# A nanobody at the surface of Era

The methionine that opens the target chain was a distinctive feature of this site: both the framework and the binding loops of the starting nanobody gathered around it. The target was the GTP-binding protein Era from Pseudomonadota, possibly just one domain of it.

Target sequence: MRLKSEIWVKAYVRRLASAGQQAYVVRHGDDDAGAIYIRINLLDGTSCLFGPAPASLSGAETDRRWVGHFKGEARADMEVDASLEREARTDPDLWIVEVESRNGAHGLEGWLTDA

Starting nanobody: QVQLQESGGGLVQAGGSLRLSCAASGRIFDDDVMGWYRQAPGKEREFVATILDPESTHYADSVKGRFTISRDNAKNTVYLQMNSLKPEDTAVYYCAAILFGNLGDDIRNEGAPDYWGQGTQVTVSS

Computed backbone of the complex, before any changes:
């Protein structure tokens, strides 16, 4: 039983705000179990994208882990936009949280996994 | 360091009500999740409820509609209002804190909370 997506997203955004980072919900997904995508806007026309890790890569099926899309590399904002639009067409229940971070800090380090 | 202390447990007849309180000492932030768990004799500790704020709560199916979790951040206190109590609700009730670094873990896992209270006994007689 994972924490509800809505609760996780709200806690994440609040933690970043308390550290002085601007983060906000771009797309509201399903409150209970919506997949959570984290976009790191580097404020230079590029972004990194983190999505849910496949269950086969996590230690427990119910744990939340993230993997970097594009091998964790930053891509042009238009490319990331297109990728997220494709994901949303496949899964209309997903969340998108955007973090503005010139230095790339995002707070997901403890939940990352290799793809 | 955070210390959690439960109170308000006791003996009650089926159909009755109790209100549990959990006072936290130490630093708990608005983005930390508080919760209640319970353990009946001979059983595994089980999830009861979690709260981030009044709009963001989660309940086990067995207690939905009967139990209400609430939180007063100014008093650093979490509450569990238990109505329509049944003999099956008899257990030691534990307050728990899930700090931000563990929010991705399975909340049924006893390792997900970073801090636990000492527990308070609730006994529901038939």
């Amino acid at each position: 039983m994972r924490l509800k997506s809505e609760i996780w997203v709200k806690a994440y955004v609040r933690r970043l705000a308390s550290a002085g980072q601007q983060a906000y919900v771009v797309r509201h997904g399903d409150d209970d179990a919506g997949a959570i995508y984290i976009r790191i806007n580097l404020l230079d026309g590029t972004s990194c994208l983190f999505g849910p890790a496949p269950a086969s890569l996590s230690g427990a099926e119910t744990d939340r882990r993230w993997v970097g899309h594009f091998k964790g590399e930053a891509r042009a904002d238009m490319e990331v936009d297109a990728s997220l639009e494709r994901e949303a067409r496949t899964d209309p229940d997903l969340w998108i949280v955007e973090v503005e971070s010139r230095n790339g800090a995002h707070g997901l380090e403890g939940w990352l996994t290799d793809a | 360091q955070v210390q959690l202390q439960e109170s308000g447990g006791g003996l009650v007849q089926a159909g009755g009500s109790l209100r549990l309180s959990c006072a936290a000492s130490g630093r708990i932030f608005d983005d930390d999740v508080m919760g209640w768990y319970r353990q009946a004799p001979g059983k595994e500790r089980e999830f009861v409820a979690t709260i981030l704020d009044p709009e963001s709560t989660h309940y086990a199916d067995s207690v939905k509609g009967r139990f209400t979790i609430s939180r007063d951040n100014a008093k650093n206190t979490v509450y569990l209002q238990m109505n329509s109590l049944k003999p099956e609700d008899t257990a030691v009730y534990y307050c728990a804190a899930i700090l931000f670094g563990n929010l991705g873990d399975d909340i049924r896992n006893e390792g997900a909370p970073d801090y636990w209270g000492q527990g308070t006994q609730v006994t529901v007689s038939s």

All structures and binding effects described here were computed, and none was measured. Numbering runs sequentially along each chain and follows no antibody scheme. Each design added a mutation to the parent, meaning the best design up to that point.

## CDR2 and the target's N-terminus

With H58D in CDR2, the predicted interaction gained strength over the starting design. The histidine had rested against target M1 and K4. The aspartate kept only K4, while binder I107 picked up a contact with target R2. A negative side chain may suit this positively charged stretch, although no salt bridge appeared. H58D was carried forward into the new parent.

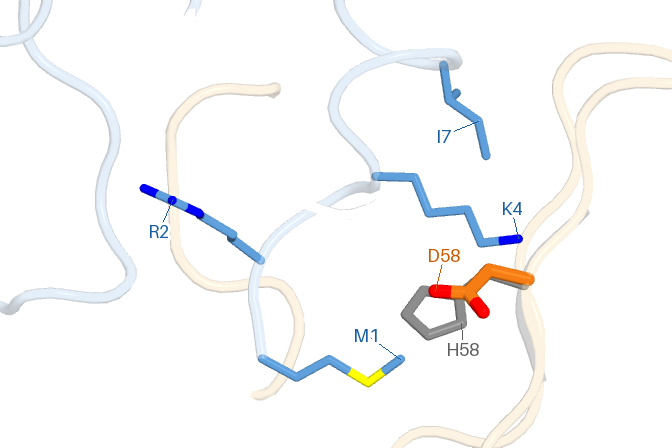
H58D near target M1, R2, K4 and I7, with the old side chain in gray, the new one in orange and target residues in blue. In every panel, a dashed line is a polar contact in that particular model; the discussion ignores those that don't recur across predictions.

## Backbone contacts in CDR3 and CDR1

Applied to the parent, G104V in CDR3 strongly disfavored predicted binding. The glycine had formed a backbone-to-backbone hydrogen bond with target R64, and the valine design could not be placed reliably on the target. Glycine fits tight spaces and adopts backbone angles that other residues resist, and either property may have mattered here. The mutation was dropped.

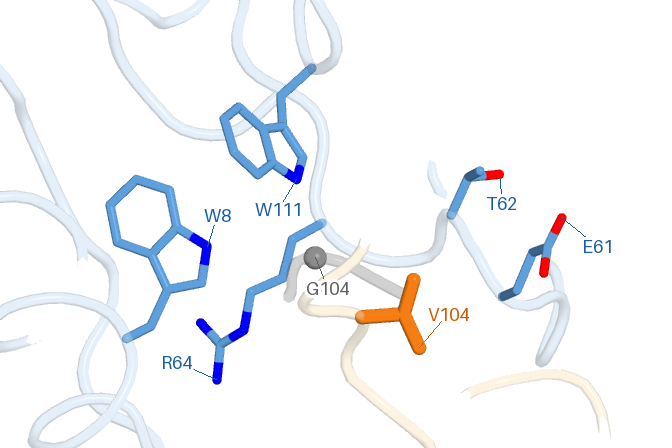
G104V with target W8, T62, R64 and W111.

Once D30S was introduced into CDR1, the nanobody was predicted to bind about as tightly as the parent. Position 30 hydrogen-bonded to target R14 through its backbone, and serine did the same. A bond made by the main chain can often survive a change of side chain, which probably explains the tolerance. The parent kept D30.

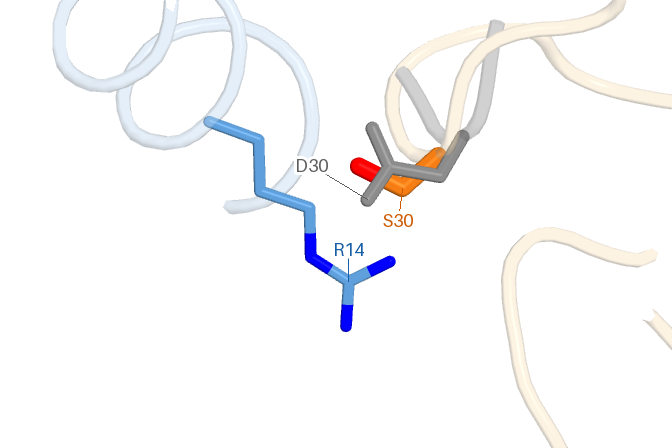
D30S beside target R14.

## Polar contacts in CDR2 and CDR3

What S56W produced in CDR2 was much weaker predicted binding. The parent's serine hydrogen-bonded to E6 and K10 on the target helix and lay against I7. With tryptophan, no dependable binding arrangement emerged. The large, rigid ring may have been too much to fit so close to the helix, and S56 stayed.

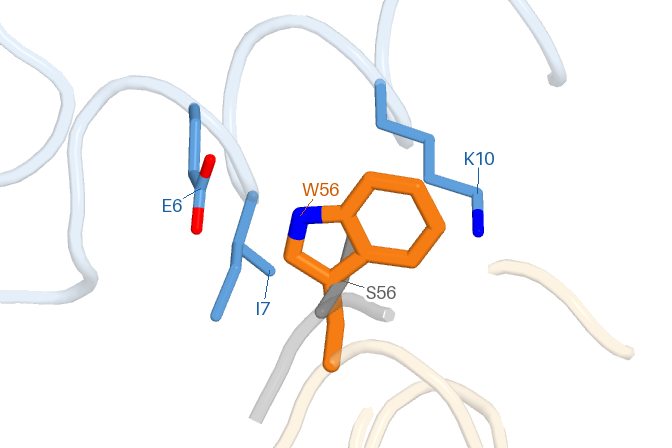
S56W with target E6, I7 and K10.

What D105S did, basically, was leave modelled binding as it was. In the parent, this CDR3 aspartate formed a salt bridge with target R65 but also sat near the negative charge of target D63. Serine only grazed D63. Losing an attraction and a repulsion together may have roughly cancelled out. The mutation was not kept.

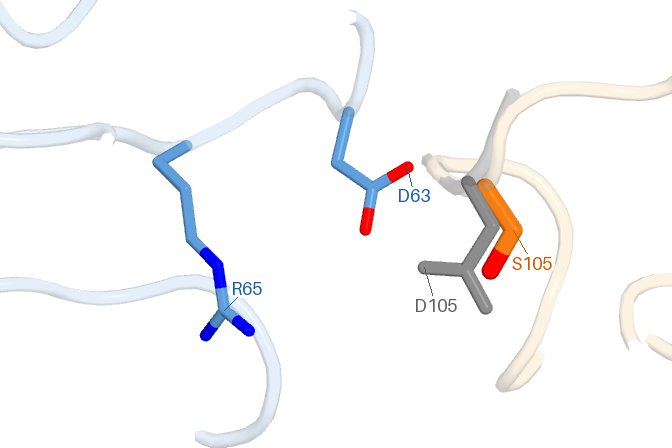
D105S with target D63 and R65.

For S56L, back in CDR2, predicted binding persisted essentially unchanged from the parent. Leucine traded the serine's hydrogen bonds to target E6 and K10 for packing against the same residues, and binder D53 lost its salt bridge to K10. Glutamate and lysine have hydrocarbon stems that a leucine can lean on, which may have compensated. This suggests that tryptophan's difficulty lay in its size or shape more than in the missing hydrogen bonds. The parent retained serine.

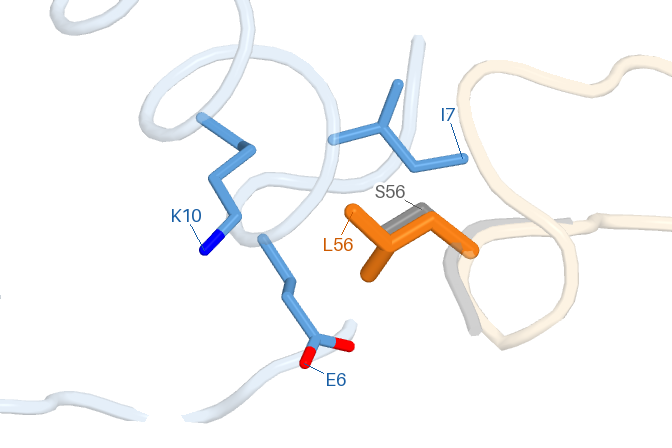
S56L with target E6, I7 and K10.

The predicted interaction of the G104K design lost a great deal of strength against the parent. Where the CDR3 glycine had bonded to the backbone of target R64, lysine left no trustworthy complex to inspect. A long, flexible, charged residue fared like the short, branched valine, pointing to a need for glycine's small size or backbone freedom. G104 remained.

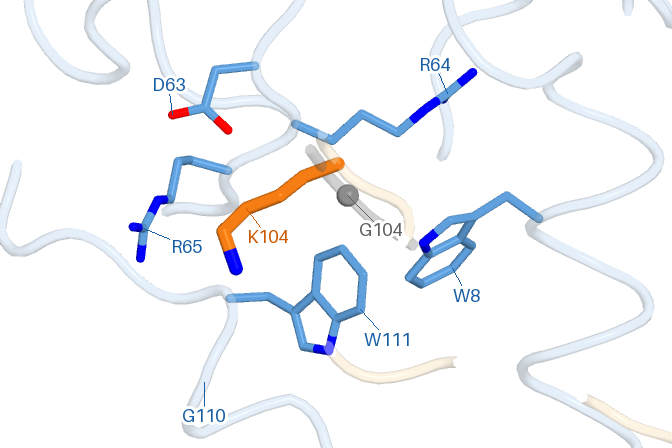
G104K with target W8, D63, R64, R65 and W111.

## CDR2 against the target helix

Applied to the parent, L52Q heavily disfavored computed binding. This CDR2 leucine had nestled among target I7, K10, A11 and R14, which line one face of the helix. The glutamine design had no well-defined position on the target. Isoleucine, alanine and the stems of the basic residues offer a greasy surface, which a polar amide would probably cover poorly. Leucine was retained.

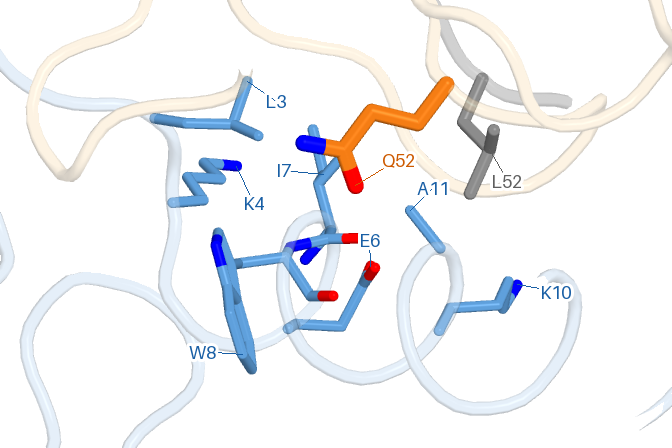
L52Q laid onto the parent's pose, with target residues including I7, K10 and A11.

Once D53R was introduced next door, the nanobody became a far weaker binder in the prediction. The aspartate had formed salt bridges with target K10 and R14, whereas the arginine design found no convincing fit. Reversing the charge presumably removed that attraction and added repulsion. The mutation was set aside.

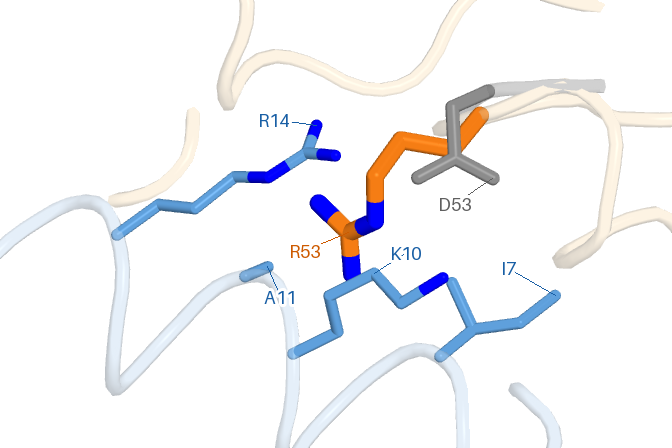
D53R laid onto the parent's pose, with target I7, K10, A11 and R14.

What T50N produced, also in CDR2, was tighter predicted binding. Threonine had only brushed target L3 and I7, and asparagine did likewise, so the contacts did not explain the gain. T50N was carried forward, joining H58D in the parent.

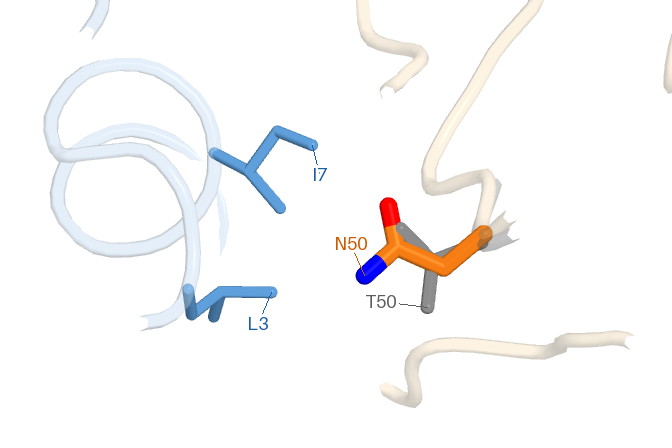
T50N near target L3 and I7.

## Side chains facing the N-terminus and the helix

What R108Y did in CDR3 was reduce predicted binding relative to this new parent. Both arginine and tyrosine lay against target M1, so the contacts gave no clear cause. Arginine's charge or flexibility may have contributed something that a stiff aromatic ring could not. R108 stayed.

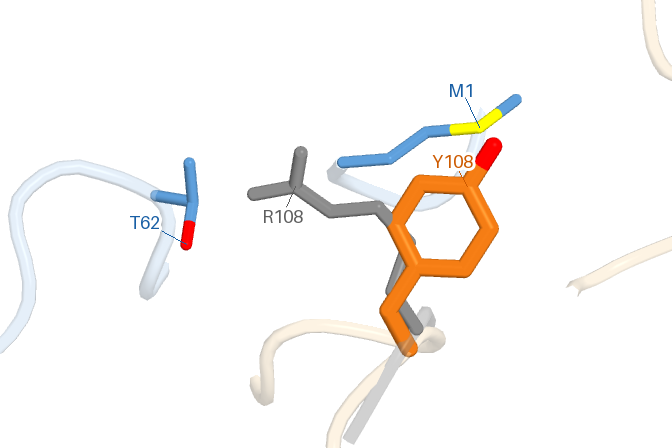
R108Y with target M1 and T62.

For D53Q in CDR2, modelled binding deteriorated sharply. The parent's aspartate paired with target K10 and R14 and also pressed against R14, while the glutamine design could not be positioned with confidence. Glutamine can make hydrogen bonds but carries no charge. Taken with D53R, this suggested that losing the negative charge was costly even without added repulsion. The parent was unchanged.

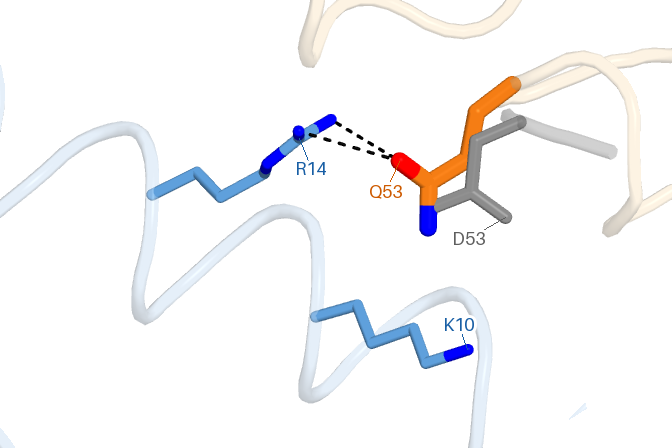
D53Q with target K10 and R14.

With L52P, the predicted interaction lost much of the parent's strength. Leucine's packing against target I7, K10, A11 and R14 gave way to an uncertain placement of the whole binder. Proline has less reach than leucine and constrains the backbone, so it may have both uncovered the helix face and distorted CDR2. The mutation was discarded.

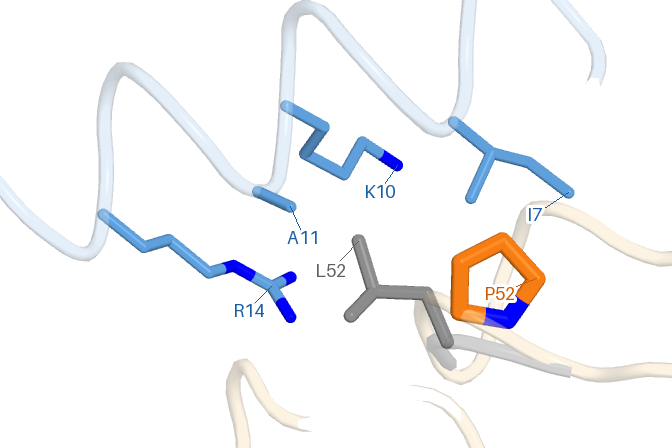
L52P laid onto the parent's pose, with target I7, K10, A11 and R14.

## The CDR3 backbone and the helix face

Applied to the parent, G104P greatly disfavored predicted binding. The backbone hydrogen bond to target R64 disappeared, proline made no consistent contact, and the binder shifted. Binder G101 lost its hydrogen bond to target W111, and binder D105 lost both its salt bridge to R65 and its proximity to D63. Binder F100 gained packing against target W8 and a backbone hydrogen bond to R15, evidently without making up the difference. Proline is rigid and lacks a backbone NH, and the result again suggested that this part of CDR3 depended on glycine, which was kept.

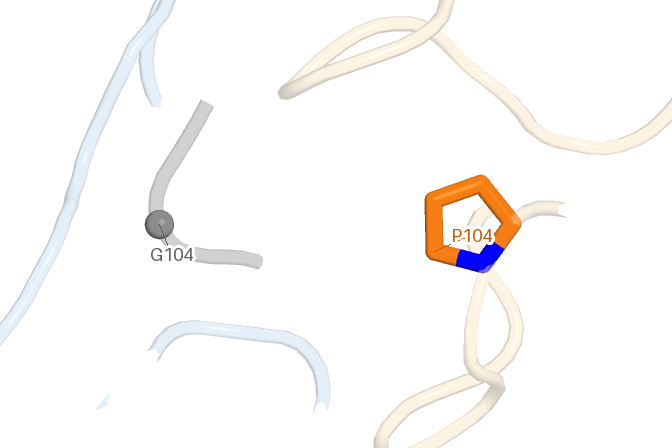
G104P with the parent laid onto the new pose and no target residue close enough to be drawn.

Once L52V was introduced into CDR2, the nanobody was expected to be a much weaker binder. Valine still touched target I7 and K10 but no longer reached A11 or R14, and binder D30 lost its backbone hydrogen bond to R14. Valine is hydrophobic too, but one carbon shorter. Together with glutamine and proline, it implied that the position needed both a nonpolar side chain and leucine's reach. L52 stayed.

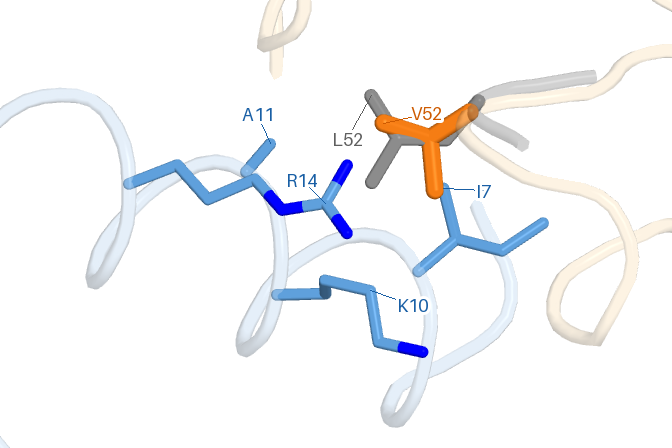
L52V with target I7, K10, A11 and R14.

What D53Y produced was far weaker computed binding. The aspartate's salt bridges to target K10 and R14 had no counterpart to examine, because the tyrosine design gave no reliable complex. Arginine, glutamine and tyrosine differ widely, yet all are larger than aspartate and none is negative. The likeliest reading was that this spot called for a compact acid, and the mutation was not adopted.

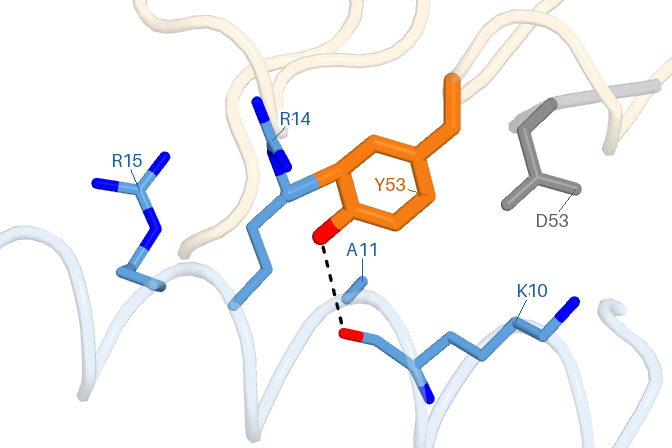
D53Y with target K10, A11, R14 and R15.

## The interface as a whole

The best design overall carried H58D and T50N. Its predicted binding was far better than that of the start, and its interface was modelled with moderate confidence.

Final nanobody: QVQLQESGGGLVQAGGSLRLSCAASGRIFDDDVMGWYRQAPGKEREFVANILDPESTDYADSVKGRFTISRDNAKNTVYLQMNSLKPEDTAVYYCAAILFGNLGDDIRNEGAPDYWGQGTQVTVSS

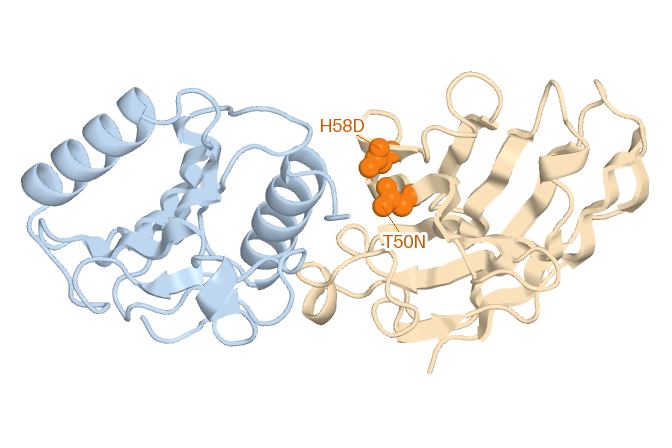
The whole final complex, with the target in pale blue, the binder in pale orange and the side chains changed by T50N and H58D as orange spheres.

At the target helix, the predictions favored leucine at binder position 52 to cover I7, K10, A11 and R14, with aspartate at 53 to pair with K10 and R14. In CDR3 they favored glycine at 104, bonded to the backbone of target R64. Binder D31 and F100 also met the helix, and D106 and I107 held the target's N-terminus, although these positions were not varied.

Around that core, the predictions preferred aspartate to histidine at binder position 58, asparagine to threonine at 50, and arginine to tyrosine at 108. They tolerated serine at 30 or 105 and leucine at 56. They argued against a bulky ring at 56, a shorter or polar residue at 52, removing the acid at 53, and replacing the glycine at 104.